# Reading a nanobody's interface with a terminase

The target was a terminase, or possibly one domain of it. Terminases help package viral DNA into capsids.

Target sequence: MAGFLEYPEFDWERPLVVQKKYVKSRDDLRIKLIRILQERKKYEEPFKDLVEQYISLWETSQLLRQDIKLNGIRIDGKKNDSVSLQVNVNKQMMVMLEKLGIEAKELKSEDGEDI

Starting nanobody: QWQLVESGGGLVQAGGSLRLSCTASGFTSRIVFLGWYRQTAGNEREWVALIAPVGVTDYADSVKGRFTISRDNAKNTVYLQMNSLKPEDTAVYYCTAKSFPGASGSIYRYWGQGTPVTVSS

Here is the predicted structure of the unmutated complex.
């Protein structure tokens, strides 16, 4: 499977942090990253910090998605600035996975999607 | 109650530098995105830069390489270091914030009062 991992669709009209689905998705992602690094004997600095940076980027990406879902890709005829920031956040997430030595497909290959 | 307080604007000669600051206070929800827009007379506000809490930034093409946005999350303060200033950078610079309420789904954009910057040739 070559596709990017698919996260659950959240309720974009409610705060993300109060949704069990969101908290579970975030925590499951963190656990998957840690498990992969532990299996490789790499779960130590600087990789611990990189995992937390990746989780923070993931959370930021979801907030940007929420803003775009609620307010649209254009506001008063102008591009929503969250759209371009979303691109940069996604690029930085890919950079973090590369630094961790983890391919996106590895986040789904062992644990499945139901945790 | 909530405030966005800008400072650091002024008159500067072309090629010079200025550093703008904006402090957010009185917000009951988490300030997530901070940024800067600018406006010249008779024109729409133009986006300049945006920064996320994790430090990811983005800039308008017209200022890339000359302007640097940064933030101090502990102080809820955003900075815009403006170097190699040009006369076309003359504008009123507005601090902007987006907050995401905890239990409410509403996302709000807030604006400061603006700080004028004049770059003379």
């Amino acid at each position: 499977m070559a596709g990017f991992l698919e996260y659950p669709e959240f309720d974009w009209e409610r705060p993300l942090v109060v949704q069990k689905k969101y908290v579970k998705s975030r925590d499951d992602l963190r656990i998957k990253l840690i498990r992969i690094l532990q299996e490789r004997k790499k779960y130590e600095e600087p990789f611990k910090d990189l995992v937390e940076q990746y989780i923070s980027l993931w959370e930021t990406s979801q907030l940007l998605r929420q803003d775009i879902k609620l307010n649209g890709i254009r506001i008063d005829g102008k591009k929503n600035d969250s759209v371009s920031l979303q691109v940069n956040v996604n690029k930085q997430m890919m950079v973090m996975l590369e630094k961790l030595g983890i391919e996106a497909k590895e986040l789904k290959s062992e644990d499945g999607e139901d945790i | 109650q909530w405030q966005l307080v800008e400072s650091g604007g002024g008159l500067v000669q072309a090629g010079g530098s200025l550093r703008l600051s904006c402090t957010a206070s009185g917000f009951t929800s988490r300030i997530v995105f901070l940024g800067w827009y600018r406006q010249t007379a008779g024109n729409e506000r133009e986006w300049v830069a945006l920064i996320a809490p994790v430090g990811v930034t983005d800039y308008a093409d017209s200022v890339k390489g000359r302007f640097t946005i940064s933030r101090d999350n502990a102080k809820n303060t955003v900075y815009l270091q403006m170097n190699s200033l040009k006369p076309e950078d003359t504008a009123v610079y507005y601090c902007t914030a987006k907050s995401f309420p905890g239990a409410s789904g509403s996302i709000y954009r807030y604006w400061g009062q603006g700080t004028p910057v004049t770059v003379s040739s």

The site was mostly helical, mixing the target's hydrophobic Leu57, Leu63, Leu64, Leu70, Leu85 and Val89 with its acidic Asp67 and Asp81. Loop residues such as Pro15, Lys78 and Asn80 also contributed. The nanobody met this surface with its CDR loops and part of its framework.

All structures were computer models, and every binding effect was predicted from them rather than measured. Numbering is sequential along each chain, not by an antibody scheme. Each trial edited the baseline, meaning the best nanobody up to that point.

## Trial 1: Phe100Tyr

Phe100Tyr, in CDR3, scored far below the starting baseline. The phenylalanine had rested against target Leu63, whereas the variant could not be placed reliably. A hydroxyl may have been awkward to accommodate beside that hydrophobic surface.

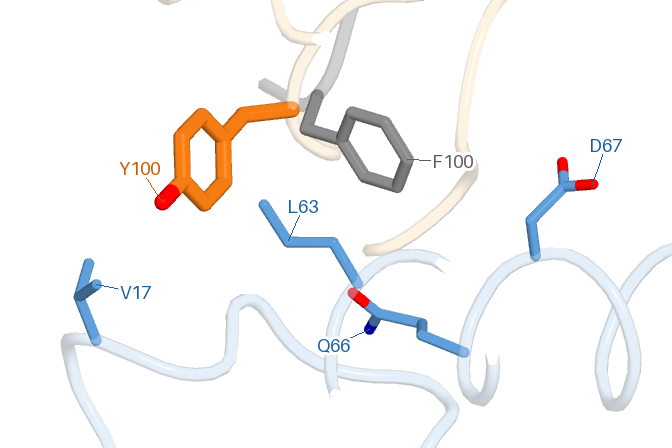
Phe100Tyr, with the old side chain in gray, the new one in orange, and target Val17, Leu63, Gln66 and Asp67 in blue. Here and below, any dashes link polar atoms that lie close in one sampled model; the text follows the consensus of the predictions, so the two can differ.

## Trial 2: Arg30Phe and Leu50His

Together, Arg30Phe in CDR1 and Leu50His in CDR2 were predicted to weaken binding greatly. Binder Arg30 had no consistent partner, but Leu50 had lain against target Asp81 and Leu85. No convincing complex emerged. A polar ring at the packed position is the likelier cause, though neither edit was tested alone.

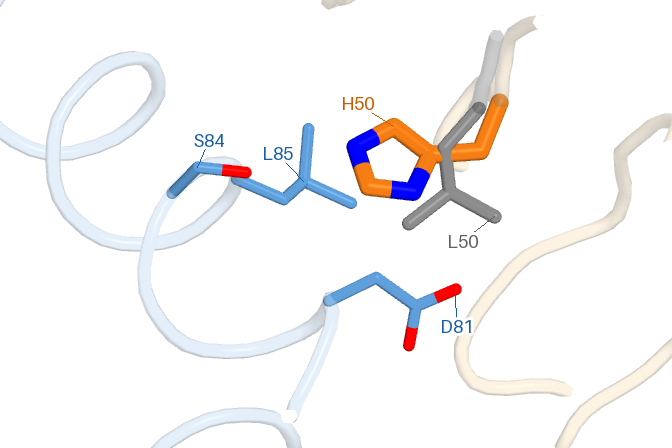
Leu50His beside target Asp81, Ser84 and Leu85.

## Trial 3: Pro101Val

The predicted effect of Pro101Val was negative. This CDR3 proline had grazed target Pro15, and valine kept no regular contact. Elsewhere, binder Phe33 exchanged its packing against target Thr60 for Asp81. Proline restricts the backbone, so its role may have been to shape the loop.

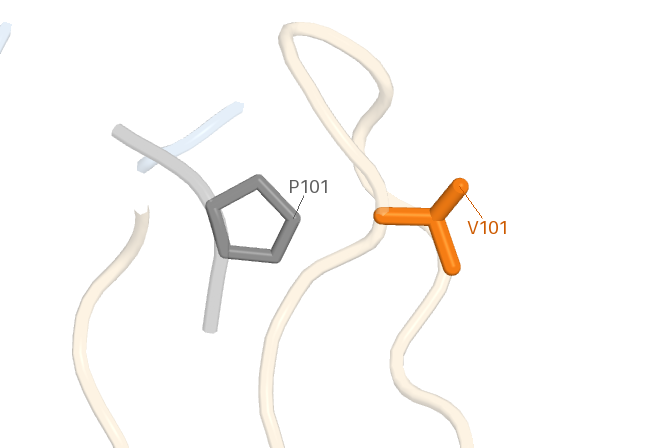
Pro101Val, with the old binder laid onto the new pose and no target residue near enough to draw.

## Trial 4: Val56Phe and Arg109Lys

Val56Phe with Arg109Lys ranked much lower than the baseline. In CDR2, Val56 had nestled against target Asn88, Val89 and Gln92, while Arg109 in CDR3 had formed a salt bridge with target Asp81. The variant had no dependable pose. Phenylalanine may have been too bulky, or lysine a poor substitute for arginine's broad guanidinium group, or both.

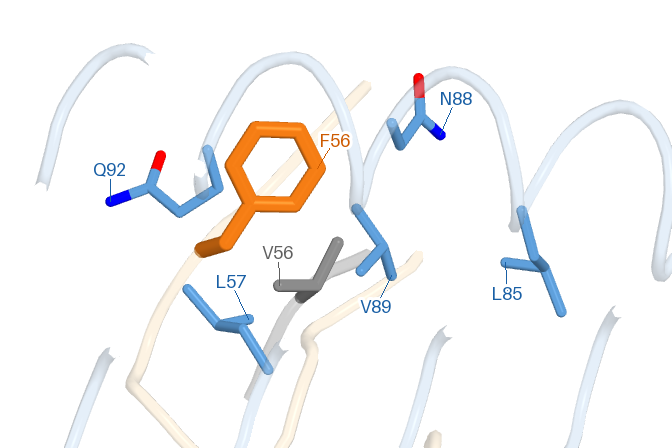
Val56Phe among target Leu57, Leu85, Asn88, Val89 and Gln92.

## Trial 5: Gly102Leu

Gly102Leu was predicted to strengthen binding and was carried forward. The CDR3 glycine had only brushed target Pro15, while leucine also reached target Val17 and Val18. These contacts remained light, but covering a little more nonpolar surface could account for the gain.

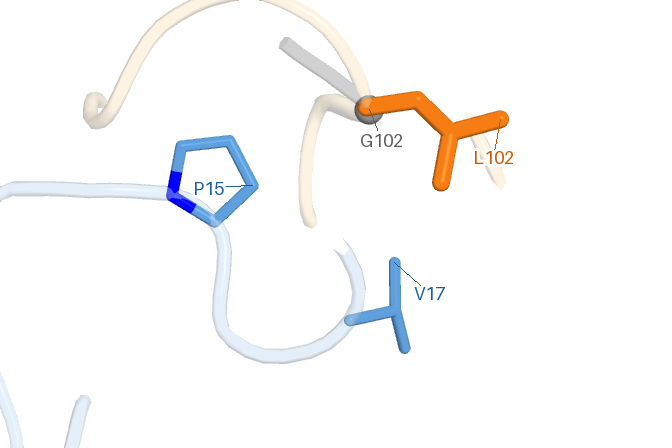
Gly102Leu next to target Pro15 and Val17.

## Trial 6: Asp58Pro

Asp58Pro had a strongly negative predicted effect. The CDR2 aspartate had hydrogen-bonded to target Ser84 and packed against it and Leu85. With proline, the nanobody's placement became uncertain. Proline lacks an amide hydrogen and constrains the chain, so it may have distorted the local backbone.

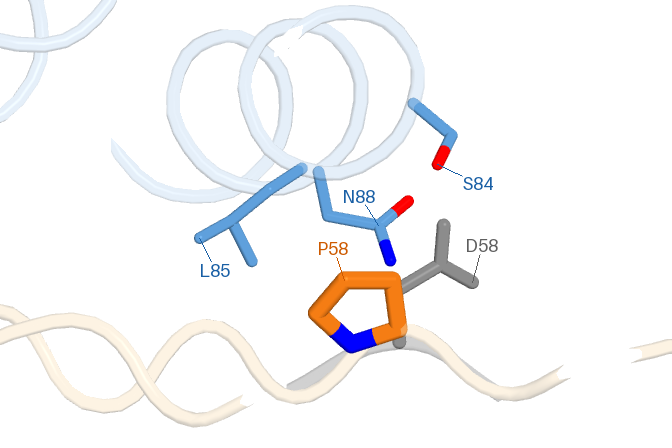
Asp58Pro, with the variant laid onto the earlier pose beside target Ser84, Leu85 and Asn88.

## Trial 7: Arg30Ile and Lys98Arg

The variant with Arg30Ile and Lys98Arg was expected to be a much weaker binder. Binder Arg30 had made no lasting contact. Lys98 in CDR3, however, had formed salt bridges with target Asp67 and Asp81 and hydrogen bonds with target Asn80 and Ser82. No reliable complex was obtained. Arginine's larger head may not have fitted that polar cluster, although Arg30Ile could have contributed.

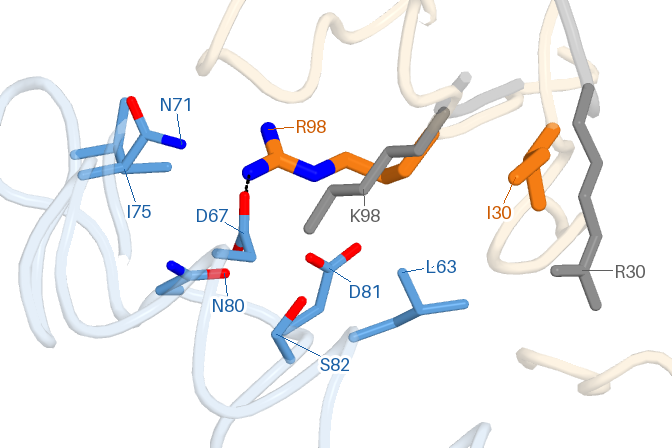
Lys98Arg and Arg30Ile, with target residues including Asp67, Asn80, Asp81 and Ser82.

## Trial 8: Phe33Arg

Phe33Arg scored far below the baseline. The CDR1 ring had covered target Thr60, Leu63, Leu64 and Leu85, and the variant found no well-defined position. Burying a charge in this leucine-rich patch was probably costly.

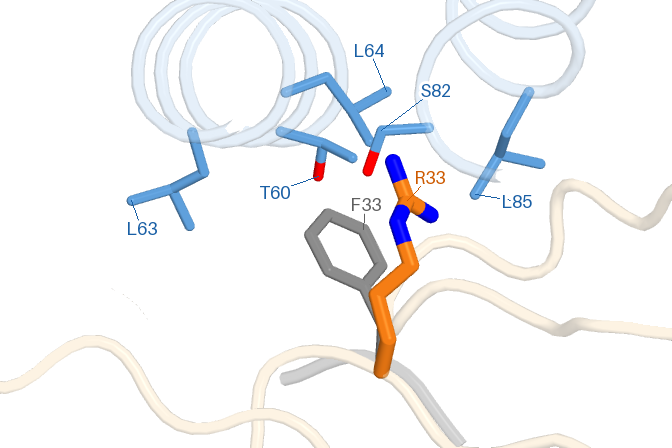
Phe33Arg, with the variant superposed on the earlier pose near target Thr60, Leu63, Leu64 and Leu85.

## Trial 9: Phe33Trp and Leu102Asp

Combining Phe33Trp with Leu102Asp was predicted to weaken binding sharply. The first edit enlarged the ring that had covered target Thr60 and the nearby leucines. The second put a charge where leucine had skimmed target Pro15, Val17 and Val18. Either crowding or lost nonpolar contact could have mattered, and there was no trustworthy pose to inspect.

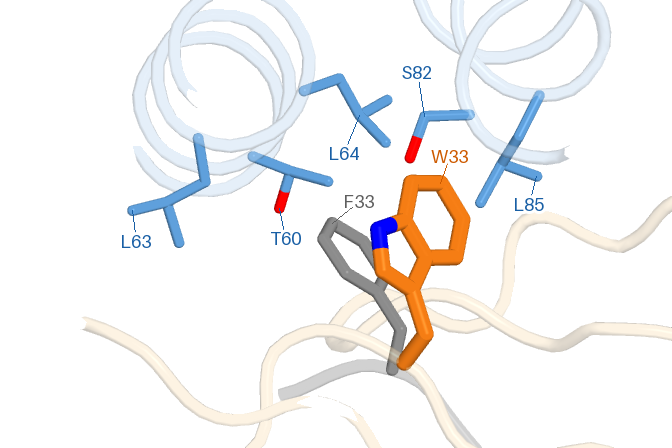
Phe33Trp, with the variant laid onto the earlier pose by target Thr60, Leu63, Leu64 and Leu85.

## Trial 10: Phe100Tyr and Pro101Leu

Phe100Tyr with Pro101Leu ranked far lower than the baseline. Tyrosine kept the contact with target Leu63, added Pro15 and Gln66, and hydrogen-bonded to the backbone of target Leu16. Binder Leu101 lost the proline's light touch on target Pro15.

Packing also shifted elsewhere. Binder Val32 gained target Leu64 and binder Phe33 traded target Thr60 for Asp81, while binder Trp47 and Asp58 lost their packing against target Asp81 and Ser84, respectively. This rearrangement may have outweighed the new contacts, and the result agreed with tyrosine's poor showing alone.

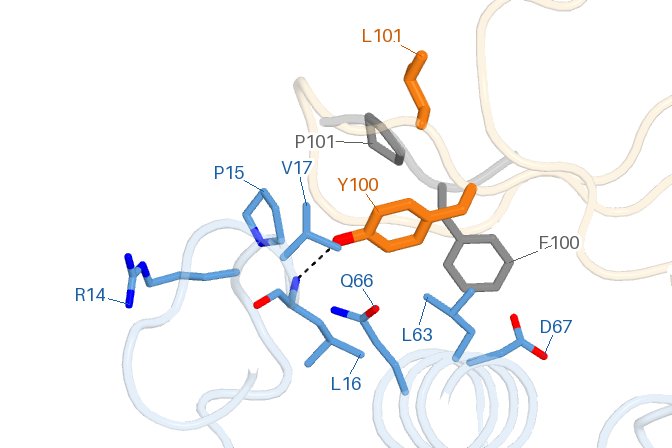
Phe100Tyr and Pro101Leu, with target residues including Pro15, Leu16, Leu63 and Gln66.

## Trial 11: Ala103Thr

Ala103Thr scored above the baseline and was kept alongside Gly102Leu. Both alanine and threonine at this CDR3 position made only glancing contact with target Pro15, so the contacts did not explain the improvement.

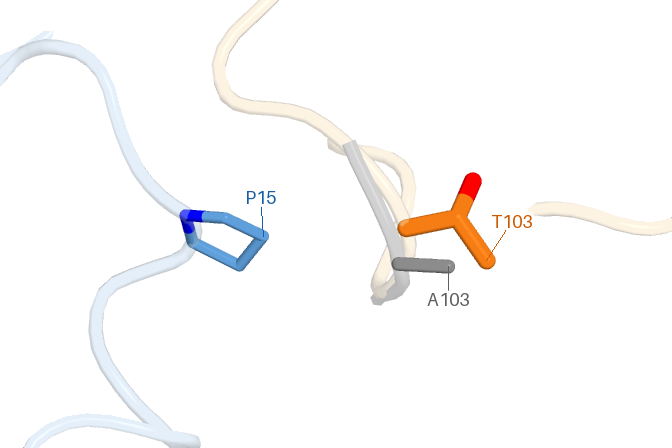
Ala103Thr beside target Pro15.

## Trial 12: Arg109His

With Arg109His, the nanobody was expected to be a far weaker binder. Arginine had paired with target Asp81, and the variant could not be positioned with confidence. Histidine is shorter and usually neutral. Together with the less clear-cut lysine variant, this suggested that the salt bridge benefited from arginine's reach as well as its charge.

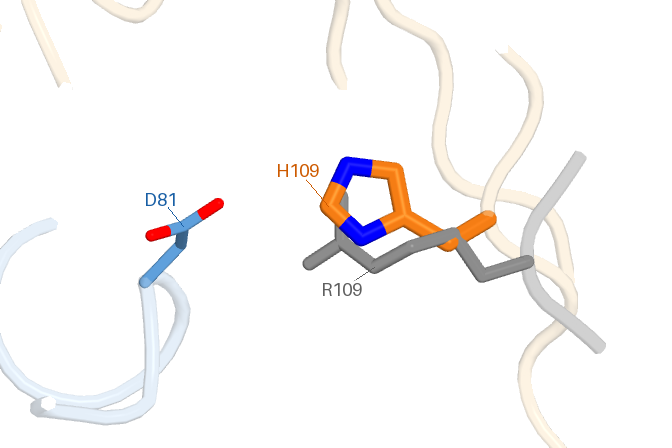
Arg109His beside target Asp81.

## Trial 13: Val56Asn

The predicted effect of Val56Asn was large and negative. Valine had fitted against target Asn88, Val89 and Gln92, whereas asparagine gave no credible binding geometry. Asparagine is similar in size but polar. With the earlier phenylalanine variant, this pointed to a preference for a compact hydrophobic side chain.

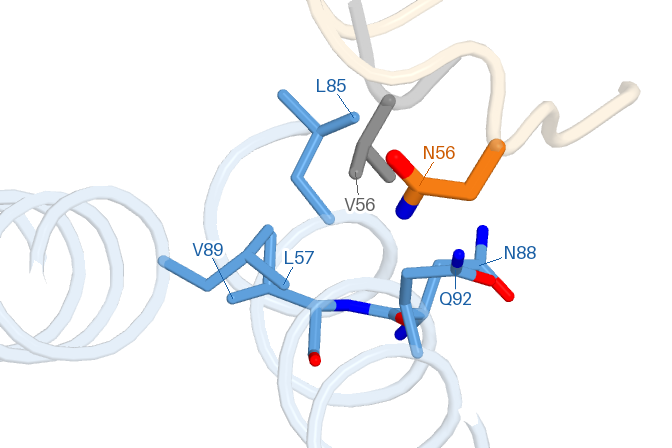
Val56Asn among target Leu57, Leu85, Asn88, Val89 and Gln92.

## Trial 14: Lys98Arg and Leu102Gly

Lys98Arg with Leu102Gly scored far below the baseline. The edits replaced the lysine linking target Asp67, Asn80, Asp81 and Ser82 and removed the leucine near target Val17 and Val18, leaving the pose unresolved. Returning to glycine presumably cost something, but the starting design had docked with it. Suspicion therefore fell on Lys98Arg, now present in two poorly ranked pairs, though never isolated.

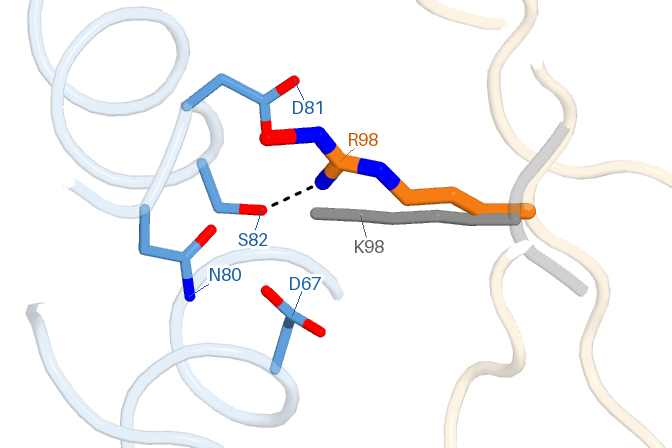
Lys98Arg with target Asp67, Asn80, Asp81 and Ser82.

## Trial 15: Thr57Ala and Asp58Ala

Thr57Ala and Asp58Ala, both in CDR2, were together predicted to weaken binding. Binder residue 57 kept its hydrogen bond to target Asn88, which came from the backbone. Binder Asp58 had packed against target Ser84 and Asn88 and hydrogen-bonded to the latter. Alanine lost that bond and lay against target Ser84 and Leu85.

Binder Arg30 gained a salt bridge with target Glu59, but binder Phe33 lost target Thr60 and Leu63, and binder Ile107 lost target Gln66. That looser packing may explain the decline.

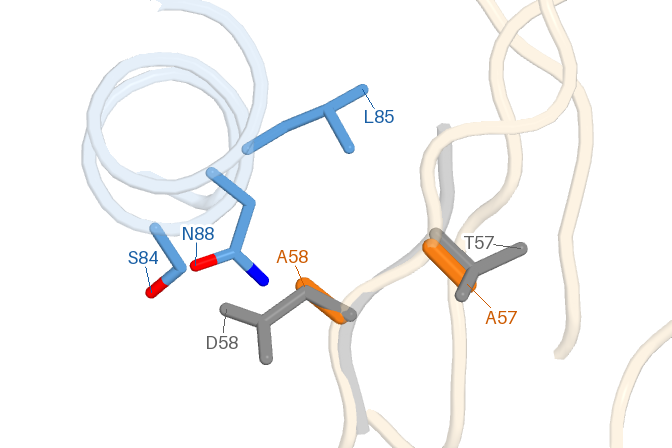
Asp58Ala and Thr57Ala near target Ser84, Leu85 and Asn88.

## Trial 16: Thr57Ala and Asp58Gly

Thr57Ala with Asp58Gly ranked higher, and both edits entered the baseline. Binder Ala57 retained the backbone hydrogen bond to target Asn88, while Gly58 gave up the aspartate's bond and merely grazed target Leu85 and Asn88.

This variant differed from the previous one only at binder position 58, so glycine was favored over alanine there. Its small size or backbone freedom may have let CDR2 settle more comfortably, which would also fit the proline result. The contribution of Thr57Ala remained unknown.

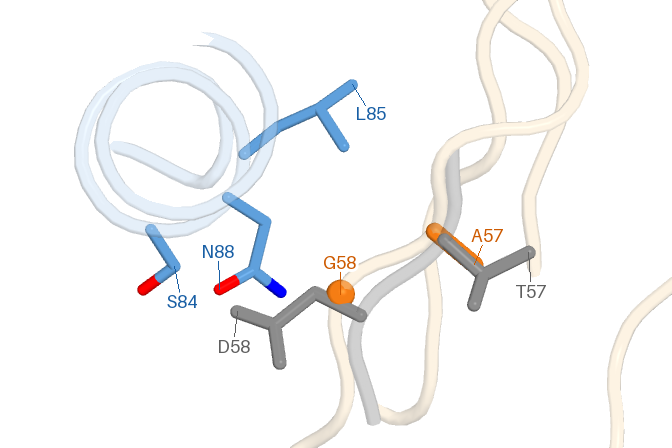
Asp58Gly and Thr57Ala near target Ser84, Leu85 and Asn88.

## Trial 17: Ala52Trp

Ala52Trp was predicted to weaken binding greatly. The CDR2 alanine had lightly touched target Thr60 and Leu85. Tryptophan instead met target Glu13, Gln66 and Leu70, with the nanobody in a different pose. The original arrangement probably had no room for an indole ring.

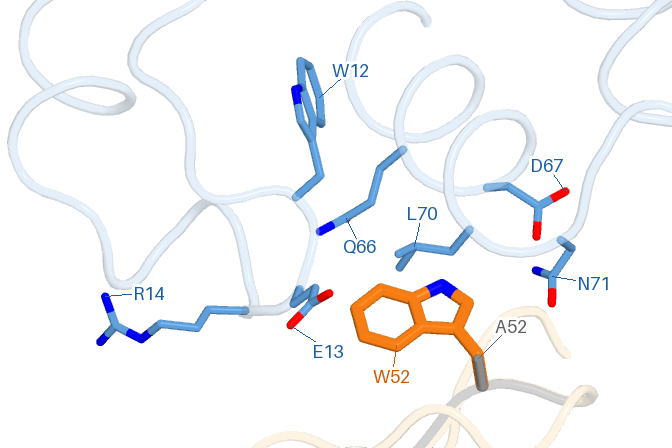
Ala52Trp, with the old binder laid onto the new pose and target residues including Glu13, Gln66 and Leu70.

## Trial 18: Leu102Pro and Ser104Thr

The CDR3 pair Leu102Pro and Ser104Thr scored below the baseline. Proline still brushed target Pro15 and Val18 but no longer reached Val17, while threonine, like serine, just touched target Pro15. Reduced nonpolar coverage or a stiffer loop could explain the result, but the edits' effects could not be separated.

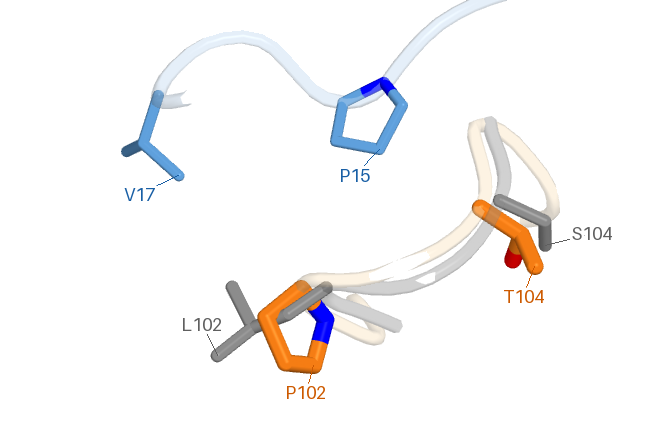
Leu102Pro and Ser104Thr beside target Pro15 and Val17.

## The resulting design and the target's preferences

The best design came from trial 16 and carried Thr57Ala, Asp58Gly, Gly102Leu and Ala103Thr. It ranked far higher than the start, and its interface was predicted with confidence.

Final nanobody: QWQLVESGGGLVQAGGSLRLSCTASGFTSRIVFLGWYRQTAGNEREWVALIAPVGVAGYADSVKGRFTISRDNAKNTVYLQMNSLKPEDTAVYYCTAKSFPLTSGSIYRYWGQGTPVTVSS

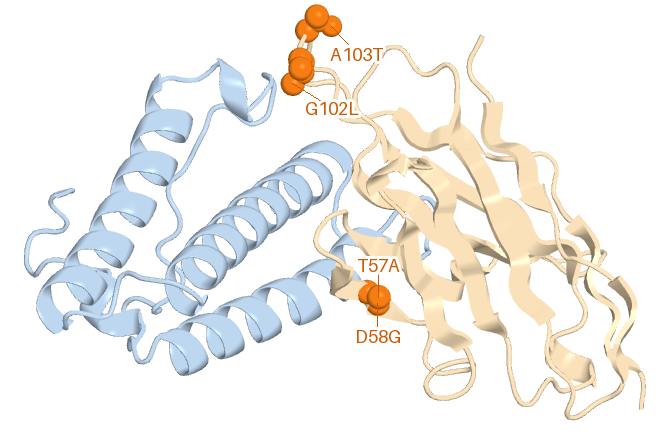
The whole final complex, with the target in pale blue, the binder in pale orange and the side chains that differ from the start as orange spheres.

The predictions favored a closely fitted hydrophobic core. Binder Phe33 covered target Thr60, Leu63, Leu64 and Leu85, supported by binder Val32 and Phe100 on target Leu63 and binder Leu50 on target Leu85. A compact, nonpolar Val56 suited the surface around target Val89. Binder Val54 and Ile107 extended the packing but were never varied.

They also favored specific positive side chains facing the target's acids: Lys98 between target Asp67 and Asp81, and Arg109 against Asp81. The unedited framework contributed Tyr37 and Trp47 at target Asp81, and Glu44 at target Lys78.

Around this core, the preferred binder residues were leucine at 102 and threonine at 103, near target Pro15, and glycine at 58 beside an Ala57 whose backbone bonded to target Asn88. The predictions argued against charge at binder position 33, a large ring at 52, polarity at 56, proline at 58, tyrosine at 100 and replacing Pro101. Even exchanges between lysine and arginine at 98 and 109 looked risky, although those were tested only alongside other edits.